# Editing a nanobody against D-dopachrome decarboxylase

The target was D-dopachrome decarboxylase from Panpulmonata.

Target sequence: MPLCYLYTNKKESELKDGIESRIANVVAEVLGKPLERMIVTVVPNVRMFRRGNTEPTCTLEISAVGVFDAERNSTYSPTIKKLLQDELDLPAERCVIVYTDLDVNFVG

Starting nanobody, numbered sequentially along the chain: QVQLVESGGALVQPGGSLRLSCAASGFTDDISLMRWYRQAPGKEREWVAGMSSVDGSTSYEDSVKGRFTISRDDARNTVYLQMNSLKPEDTAVYYCNVLSRKSYWGQGTQVTVSS

A model of the two together, with the target as the first chain:
């Protein structure tokens, strides 16, 4: 059950309709997980600080079972980062992805 | 119409080498990930190797690390898997997987490692 949280200091009115579905589709395909198992939460209007300022930025936190390691994550990141850049009109340096490996025994 | 055609599977002795090819055609969207999976008889399909088409970074399943190499030829839209030091446990049908707007699969090519 992959969990995705997108945090951004951009306003809700600046988000494109259907962003949560497009994130779900891309992440599911990248990780090789069923789309119906995806949970995506988009949290706009938050206060954020990155690289010395509060300009527009985002963080996508992705948690999943059994698909993360250093090498695989580096092959996922270019595709997922491109998605974030396109969805939020942000440059690459304003988009961060955090991967968390979940233990199947701690997922309800 | 999108097509992925694997080739290069064969019967080979332990310690031998093979190069698998996956020719991709009919894609109208950019390819983002290219991967190889394999399925041994009676087992689930498992991931073997992957490559980002964005920056060329690669990853390998632990049991093939150092023996297998994924690569590509952008001009021919072809993905390769060079398999060296083959072992009987590498026997499987090998599948090409390509992510574009969605994930596409080839029909597979049989690799058999046996005396």
């Amino acid at each position: 059950m992959p969990l995705c949280y997108l945090y951004t200091n951009k306003k809700e009115s600046e988000l494109k309709d259907g962003i949560e579905s497009r994130i779900a589709n891309v992440v599911a395909e990248v990780l090789g997980k069923p789309l119906e198992r995806m949970i995506v939460t988009v949290v706009p209007n938050v206060r954020m600080f990155r690289r010395g300022n509060t300009e527009p930025t985002c963080t996508l936190e992705i948690s999943a079972v059994g698909v993360f390691d250093a090498e695989r994550n580096s092959t996922y990141s270019p595709t997922i980062k491109k998605l974030l850049q396109d969805e939020l009109d942000l440059p690459a340096e304003r988009c961060v992805i955090v991967y968390t490996d979940l233990d199947v025994n701690f997922v309800g | 119409q999108v097509q992925l055609v694997e080739s290069g599977g064969a019967l080979v002795q332990p310690g031998g080498s093979l190069r698998l090819s996956c020719a991709a055609s009919g894609f109208t969207d950019d390819i983002s990930l290219m991967r190889w999976y394999r399925q041994a008889p009676g087992k689930e399909r498992e991931w073997v190797a992957g490559m980002s088409s964005v920056d060329g970074s690669t990853s390998y399943e632990d049991s093939v690390k150092g023996r297998f190499t994924i690569s590509r030829d952008d001009a021919r839209n072809t993905v390769y898997l060079q398999m060296n030091s083959l072992k009987p446990e590498d026997t499987a049908v090998y599948y090409c997987n390509v992510l574009s707007r969605k994930s596409y699969w080839g029909q597979g090519t049989q690799v058999t490692v046996s005396s």

All structures and binding outcomes here were predicted by computation, and none was measured.

## Candidate 1: S59->Q

The binder's S59, in CDR2, rested against target residues E71 and R72. In the S59->Q variant, the predicted hold on the target was far weaker than that of the starting design, which remained the incumbent.

No reliable bound structure emerged, so the new contacts were unknown. Glutamine is much longer than serine and may have lacked room.

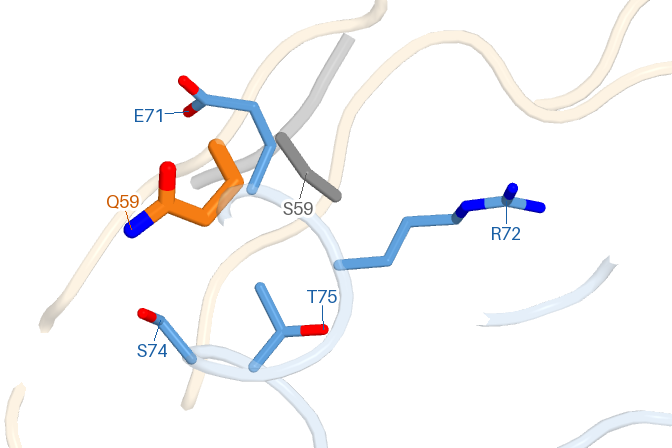
S59->Q beside target E71, R72, S74 and T75, with the old side chain gray, the new one orange and target residues blue. Each close-up shows one of several predicted models, with close polar atoms joined by dashes; a bond that most other predictions lack is treated as absent in the text.

## Candidate 2: S32->T, S52->N and S59->M

In CDR1, S32 touched target T79, while in CDR2, S52 touched target T75 and S59 met E71 and R72. With S32->T, S52->N and S59->M, the binder was predicted to grip the target worse, and the edits were dropped.

The complex could not be modelled with confidence. All three side chains grew, which suggested crowding, but no single edit could be blamed.

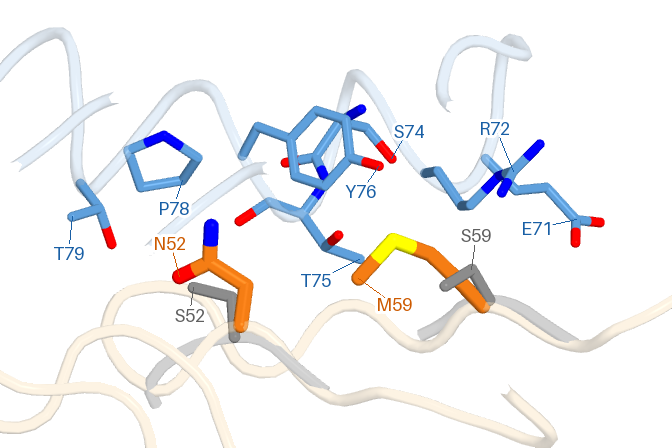
S59->M and S52->N, laid onto the earlier design's pose, with target E71, R72, T75 and their neighbors.

## Candidate 3: L33->D, S59->N and L99->P

L33 in CDR1 lay against target V30 and T75, L99 in CDR3 against E29 and V30, and S59 against E71 and R72. The computed affinity conferred by L33->D, S59->N and L99->P trailed the incumbent's by a wide margin.

The binder's placement was uncertain. Removing both leucines plausibly stripped nonpolar cover from target V30, though the larger residue at position 59 could also have contributed.

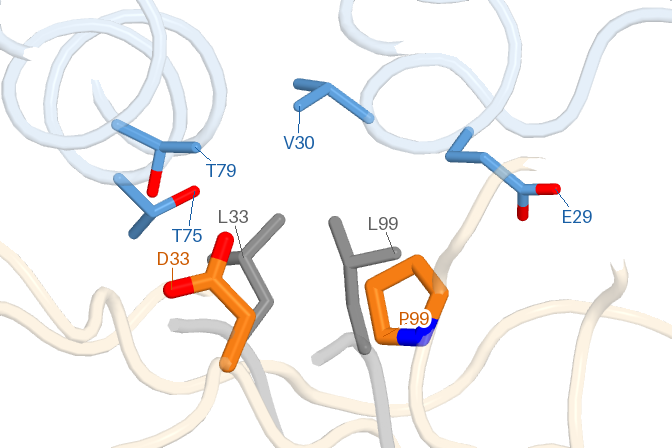
L33->D and L99->P, laid onto the earlier design's pose, with target E29, V30, T75 and T79.

## Candidate 4: V54->T

V54 in CDR2 sat against the ring of target P78. The predicted outcome of V54->T for engagement of the target was a loss, so valine stayed.

No dependable pose was found. Threonine has nearly valine's shape but trades a methyl for a hydroxyl, so the proline ring probably favored a nonpolar partner here.

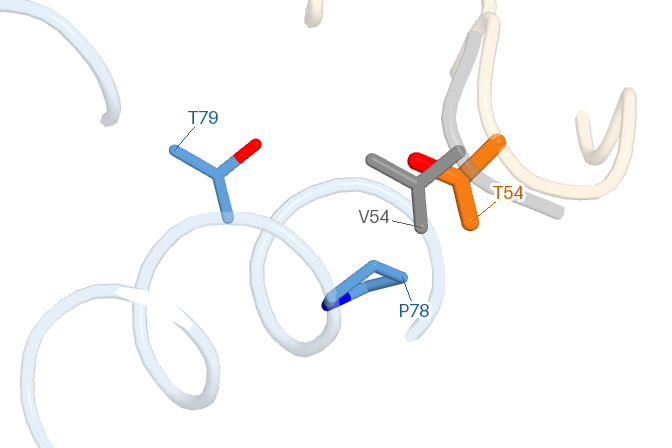
V54->T beside target P78 and T79.

## Candidate 5: V54->I, T58->A and L99->Y

The binder's V54 touched target P78, T58 in CDR2 grazed E71 and T75, and L99 met E29 and V30. Together, V54->I, T58->A and L99->Y amounted to an upgrade to predicted binding, and all three entered the incumbent.

I54 stayed on P78, A58 remained marginal, and Y99 lay against target E29 and T79. The binder's S32 gained a hydrogen bond to T79, S103 exchanged its backbone hydrogen bond to E29 for a side-chain one, and framework Y60 lost its backbone bond to E71. Tyrosine's longer reach may have helped, but this candidate alone could not apportion credit.

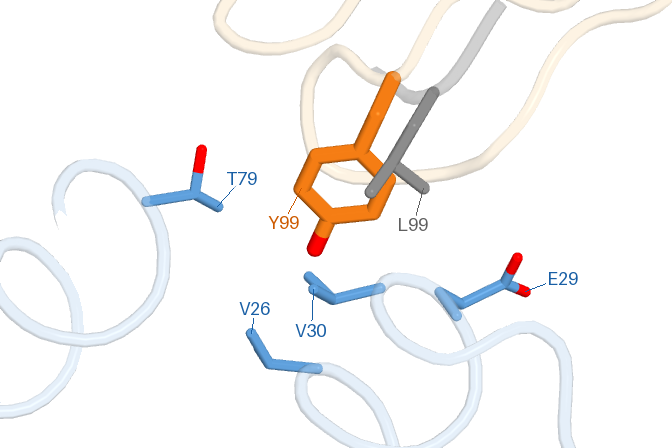
L99->Y beside target V26, E29, V30 and T79.

## Candidate 6: S59->D

The binder's S59 still lay against target E71 and R72. In the S59->D variant, the modelled hold on the target was weaker, and serine was retained.

D59 touched E71 and hydrogen-bonded to target S74, but left R72. Elsewhere, binder W47 reached E71, I54 reached K82, and S52 moved from T75 to P78, while L33 lost V30 and R35 lost its bond to the E29 backbone. A larger, negatively charged group beside E71 may have cost more than the new bond repaid.

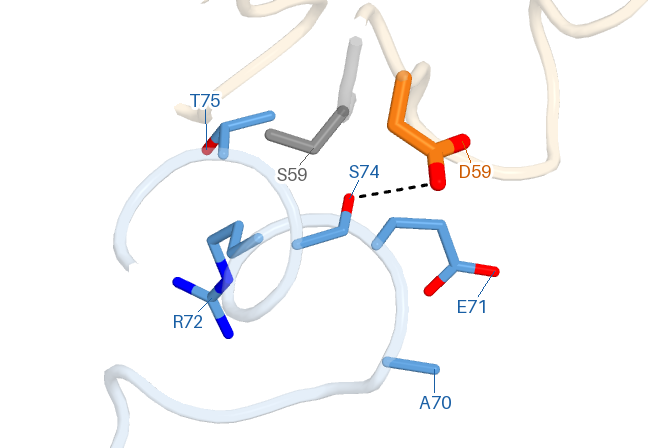
S59->D beside target A70, E71, R72, S74 and T75.

## Candidate 7: K102->H

K102 in CDR3 had no lasting contact with the target. With K102->H, the binder was predicted to grip better, and this became the incumbent.

H102 only brushed target E29. The binder's S59 gained hydrogen bonds to the backbone and side chain of E71, and S52 shifted from T75 to P78, while L33 lost V30 and R35 its bond to the E29 backbone. The benefit may have been indirect, since histidine's own contact hardly explained it.

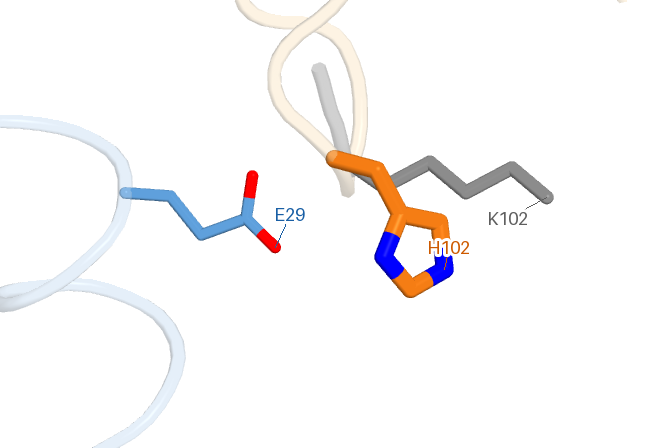
K102->H beside target E29.

## Candidate 8: R35->S, I54->T and H102->Y

R35 in CDR1 hydrogen-bonded to the backbone of target V30, I54 covered P78, and H102 skimmed E29. The predicted affinity conferred by R35->S, I54->T and H102->Y fell far below the incumbent's.

No trustworthy complex emerged. Serine probably could not span arginine's distance to the backbone, and threonine again put a hydroxyl at position 54, but the three effects were inseparable.

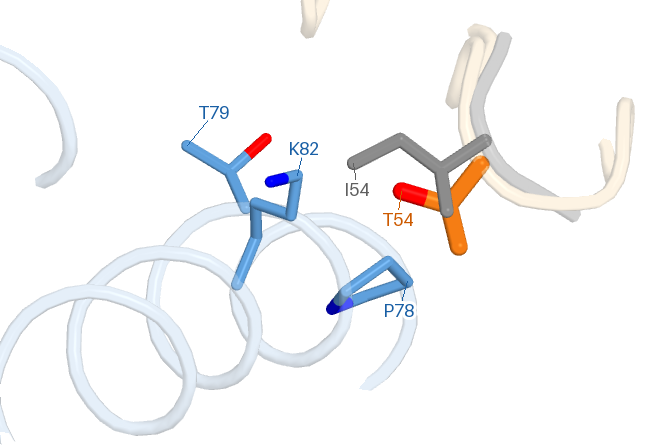
I54->T, laid onto the earlier design's pose, with target P78, T79 and K82.

## Candidate 9: A58->T

The binder's A58 made no consistent target contact, and A58->T restored the starting residue. The computed outcome for engagement of the target was an improvement, and threonine was carried forward.

T58 lightly touched target E71, S74 and T75. Its neighbor S59 gave up hydrogen bonds to E71 and S74 for one to T75. Branched threonine suits extended strands and may have steadied this stretch of CDR2. The reversal suggested that T58->A had been a passenger in candidate 5.

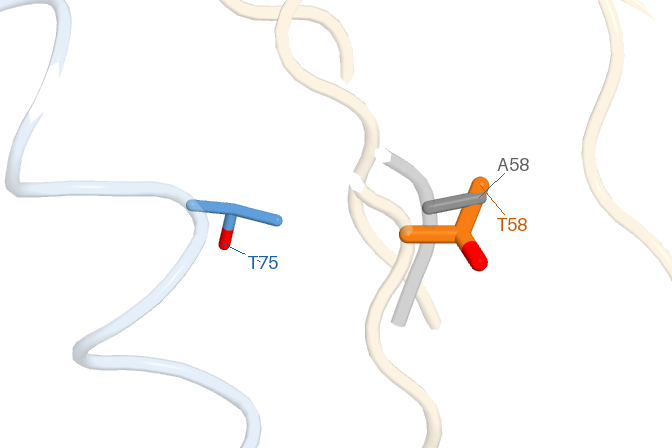
A58->T beside target T75.

## Candidate 10: Y99->L

The binder's Y99 spanned target E29 and T79, and Y99->L likewise restored a starting residue. This was a large downgrade to predicted binding, so tyrosine stayed.

L99 touched E29 and V30 but missed T79. Binder I54 picked up T79, while S103 stopped resting against E29. This single edit isolated tyrosine's value in the incumbent, which probably came from a ring long enough to bridge two helical stretches of the target.

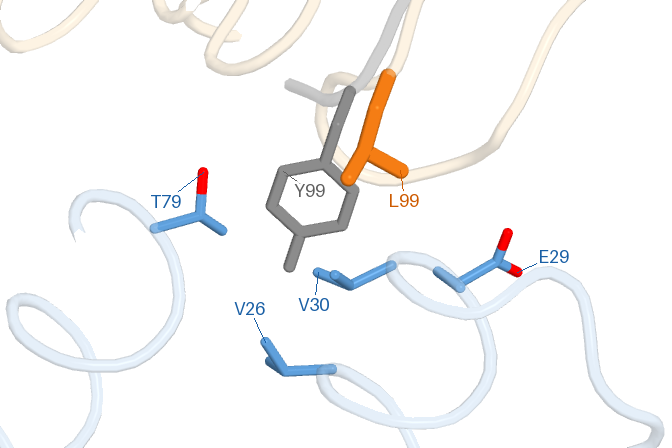
Y99->L beside target V26, E29, V30 and T79.

## Candidate 11: D55->W

D55 in CDR2 leaned on target P78. In the D55->W variant, the predicted hold on the target was much weaker, and the edit was discarded.

W55 touched target S77 and P78, binder S52 reached T75, and S57 met S74 and T75. However, the hydrogen bonds from S59 to T75 and from the Y60 backbone to E71 disappeared. The bulky ring may have displaced CDR2, adding contact at the expense of fit.

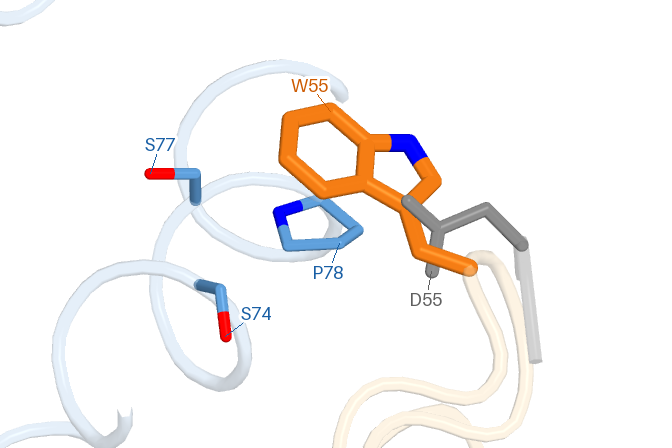
D55->W beside target S74, S77 and P78.

## Candidate 12: S32->I

The binder's S32 hydrogen-bonded to target T79. With S32->I, the binder was expected to grip far worse, and the incumbent stood.

The bound arrangement was unresolved. Isoleucine removed the hydroxyl and added bulk, and either change could have spoiled a close polar contact.

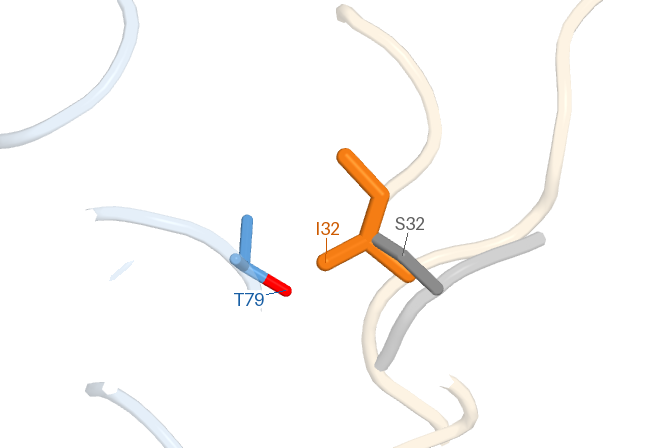
S32->I, laid onto the earlier design's pose, with target T79.

## Candidate 13: S57->A

S57 in CDR2 formed a hydrogen bond with the backbone of target S74. The modelled affinity conferred by S57->A roughly equalled the incumbent's, and serine was kept.

A57 nestled against target S74 and T75, while binder S59 lost its bond to T75. Surface hydrogen bonds compete with water and often yield little net benefit, so a methyl contact may have been a fair exchange.

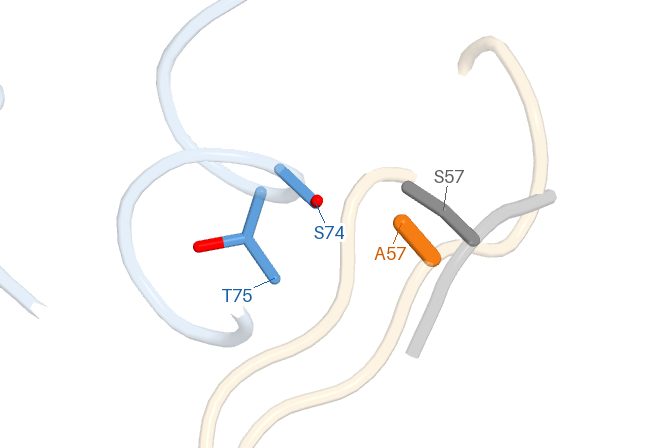
S57->A beside target S74 and T75.

## Candidate 14: R35->P

In this incumbent, R35 hydrogen-bonded to the backbone of both target E29 and V30. The predicted outcome of R35->P for engagement was a heavy loss, so arginine remained.

The binder could not be placed reliably. Arginine can donate hydrogen bonds to exposed carbonyls, whereas proline cannot, and proline may also have distorted the binder's own strand.

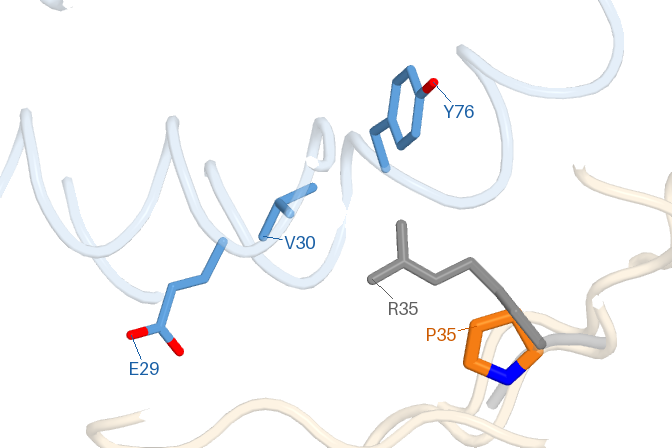
R35->P, laid onto the earlier design's pose, with target E29, V30 and Y76.

## Candidate 15: S32->L, R35->Y and T58->H

The binder's S32 bonded to target T79 and R35 to the backbone of E29 and V30, while T58 grazed E71, S74 and T75. S32->L, R35->Y and T58->H together were a severe downgrade to computed binding, and none was kept.

No convincing pose resulted. Losing both polar CDR1 contacts was a plausible cause, consistent with the single edits at those positions, though each edit's share was unknown.

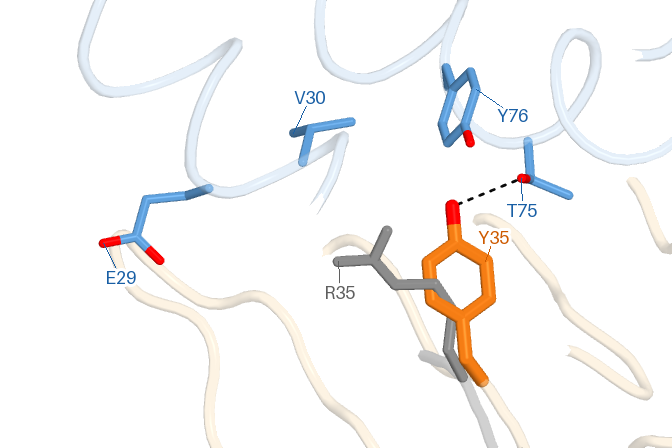
R35->Y beside target E29, V30, T75 and Y76.

## Candidate 16: S52->G

The binder's S52 now rested on target P78. In the S52->G variant, the predicted hold on the target was far weaker, leaving the incumbent in place.

New contacts could not be assigned with confidence. Removing the side chain may have left a gap beside P78 or made the CDR2 loop too flexible.

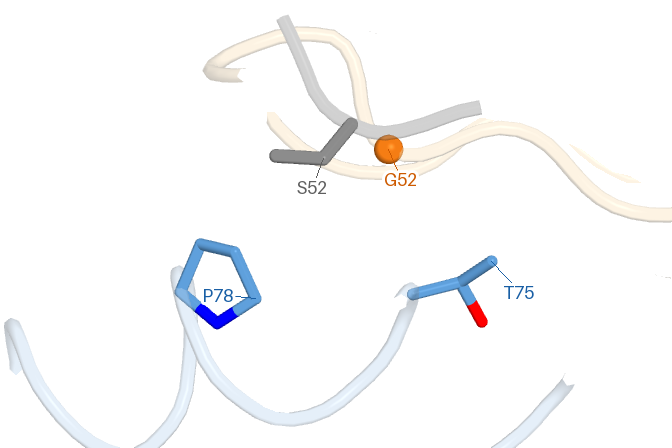
S52->G beside target T75 and P78.

## Candidate 17: G50->E, Y99->S and S103->F

G50 in CDR2 just reached target T75, and Y99 touched E29 and T79. S103 in CDR3 lay against target E29 and bonded to it through its own backbone. With G50->E, Y99->S and S103->F, the binder was predicted to grip much worse, and the set was rejected.

The complex was uncertain. Losing tyrosine had already proved costly in the predictions, but added bulk at either other position could also have interfered.

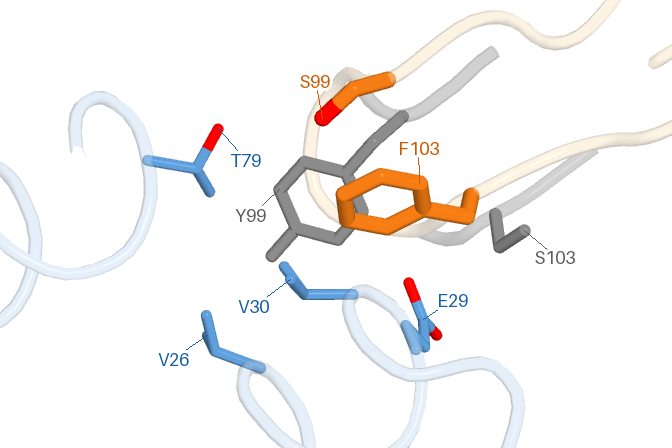
Y99->S and S103->F beside target V26, E29, V30 and T79.

## Candidate 18: S59->G

The binder's S59 touched target E71 and hydrogen-bonded to T75. The predicted affinity conferred by S59->G exceeded the incumbent's, and glycine was adopted.

G59 made only glancing contact with E71 and T75, while framework W47 gained contact with E71. Clearing the side chain may have let the target helix settle against that tryptophan, outweighing the lost hydrogen bond.

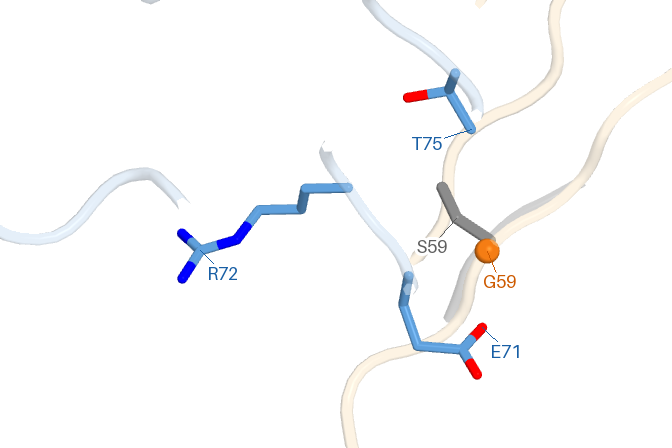
S59->G beside target E71, R72 and T75.

## Candidate 19: G59->T

The binder's G59 scarcely met target E71 and T75. The modelled outcome of G59->T for engagement was a large loss, so glycine stayed.

T59 pressed against both residues, but binder S52 and D55 lost P78, and Y60 lost its backbone bond to E71. Threonine seemed to act as a wedge, gaining local contact while lifting other parts of the binder away.

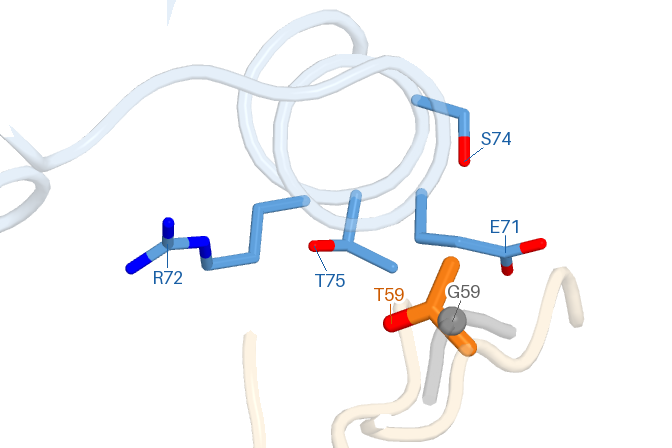
G59->T beside target E71, R72, S74 and T75.

## The final design

Candidate 18 was the best overall, carrying V54->I, S59->G, L99->Y and K102->H. Its predicted binding was far better than the starting design's, and its interface was modelled with confidence.

Final sequence: QVQLVESGGALVQPGGSLRLSCAASGFTDDISLMRWYRQAPGKEREWVAGMSSIDGSTGYEDSVKGRFTISRDDARNTVYLQMNSLKPEDTAVYYCNVYSRHSYWGQGTQVTVSS

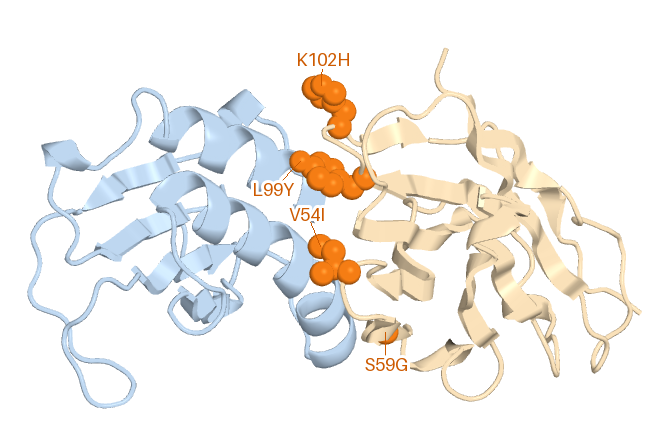
The whole final complex, with the target pale blue, the binder pale orange and side chains that differ from the start as orange spheres.

## What this target wants from a binder

Around target E29, V30 and T79, the predictions favored tyrosine at binder position 99 to span all three, arginine at 35 to reach the backbone, and a small hydroxyl-bearing serine at 32 to bond with T79. Binder S103 also held E29, and histidine was preferred to lysine at 102 for unclear reasons.

Around target P78, they favored serine at 52, a nonpolar branched residue at 54, and aspartate over bulky tryptophan at 55. Isoleucine's advantage over valine was never isolated.

Along target E71 to T75, they favored glycine at 59 and threonine over alanine at 58, while 57 accepted serine or alanine. Binder L33 touched T75. In the framework, W47 lay against E71 and R72, the Y60 backbone bonded to E71, and K65 formed a salt bridge with E71, although these framework positions were never edited.

The predictions argued against anything larger than serine at 59, threonine at 54, glycine at 52, a bulky nonpolar residue at 32, and giving up R35 or Y99.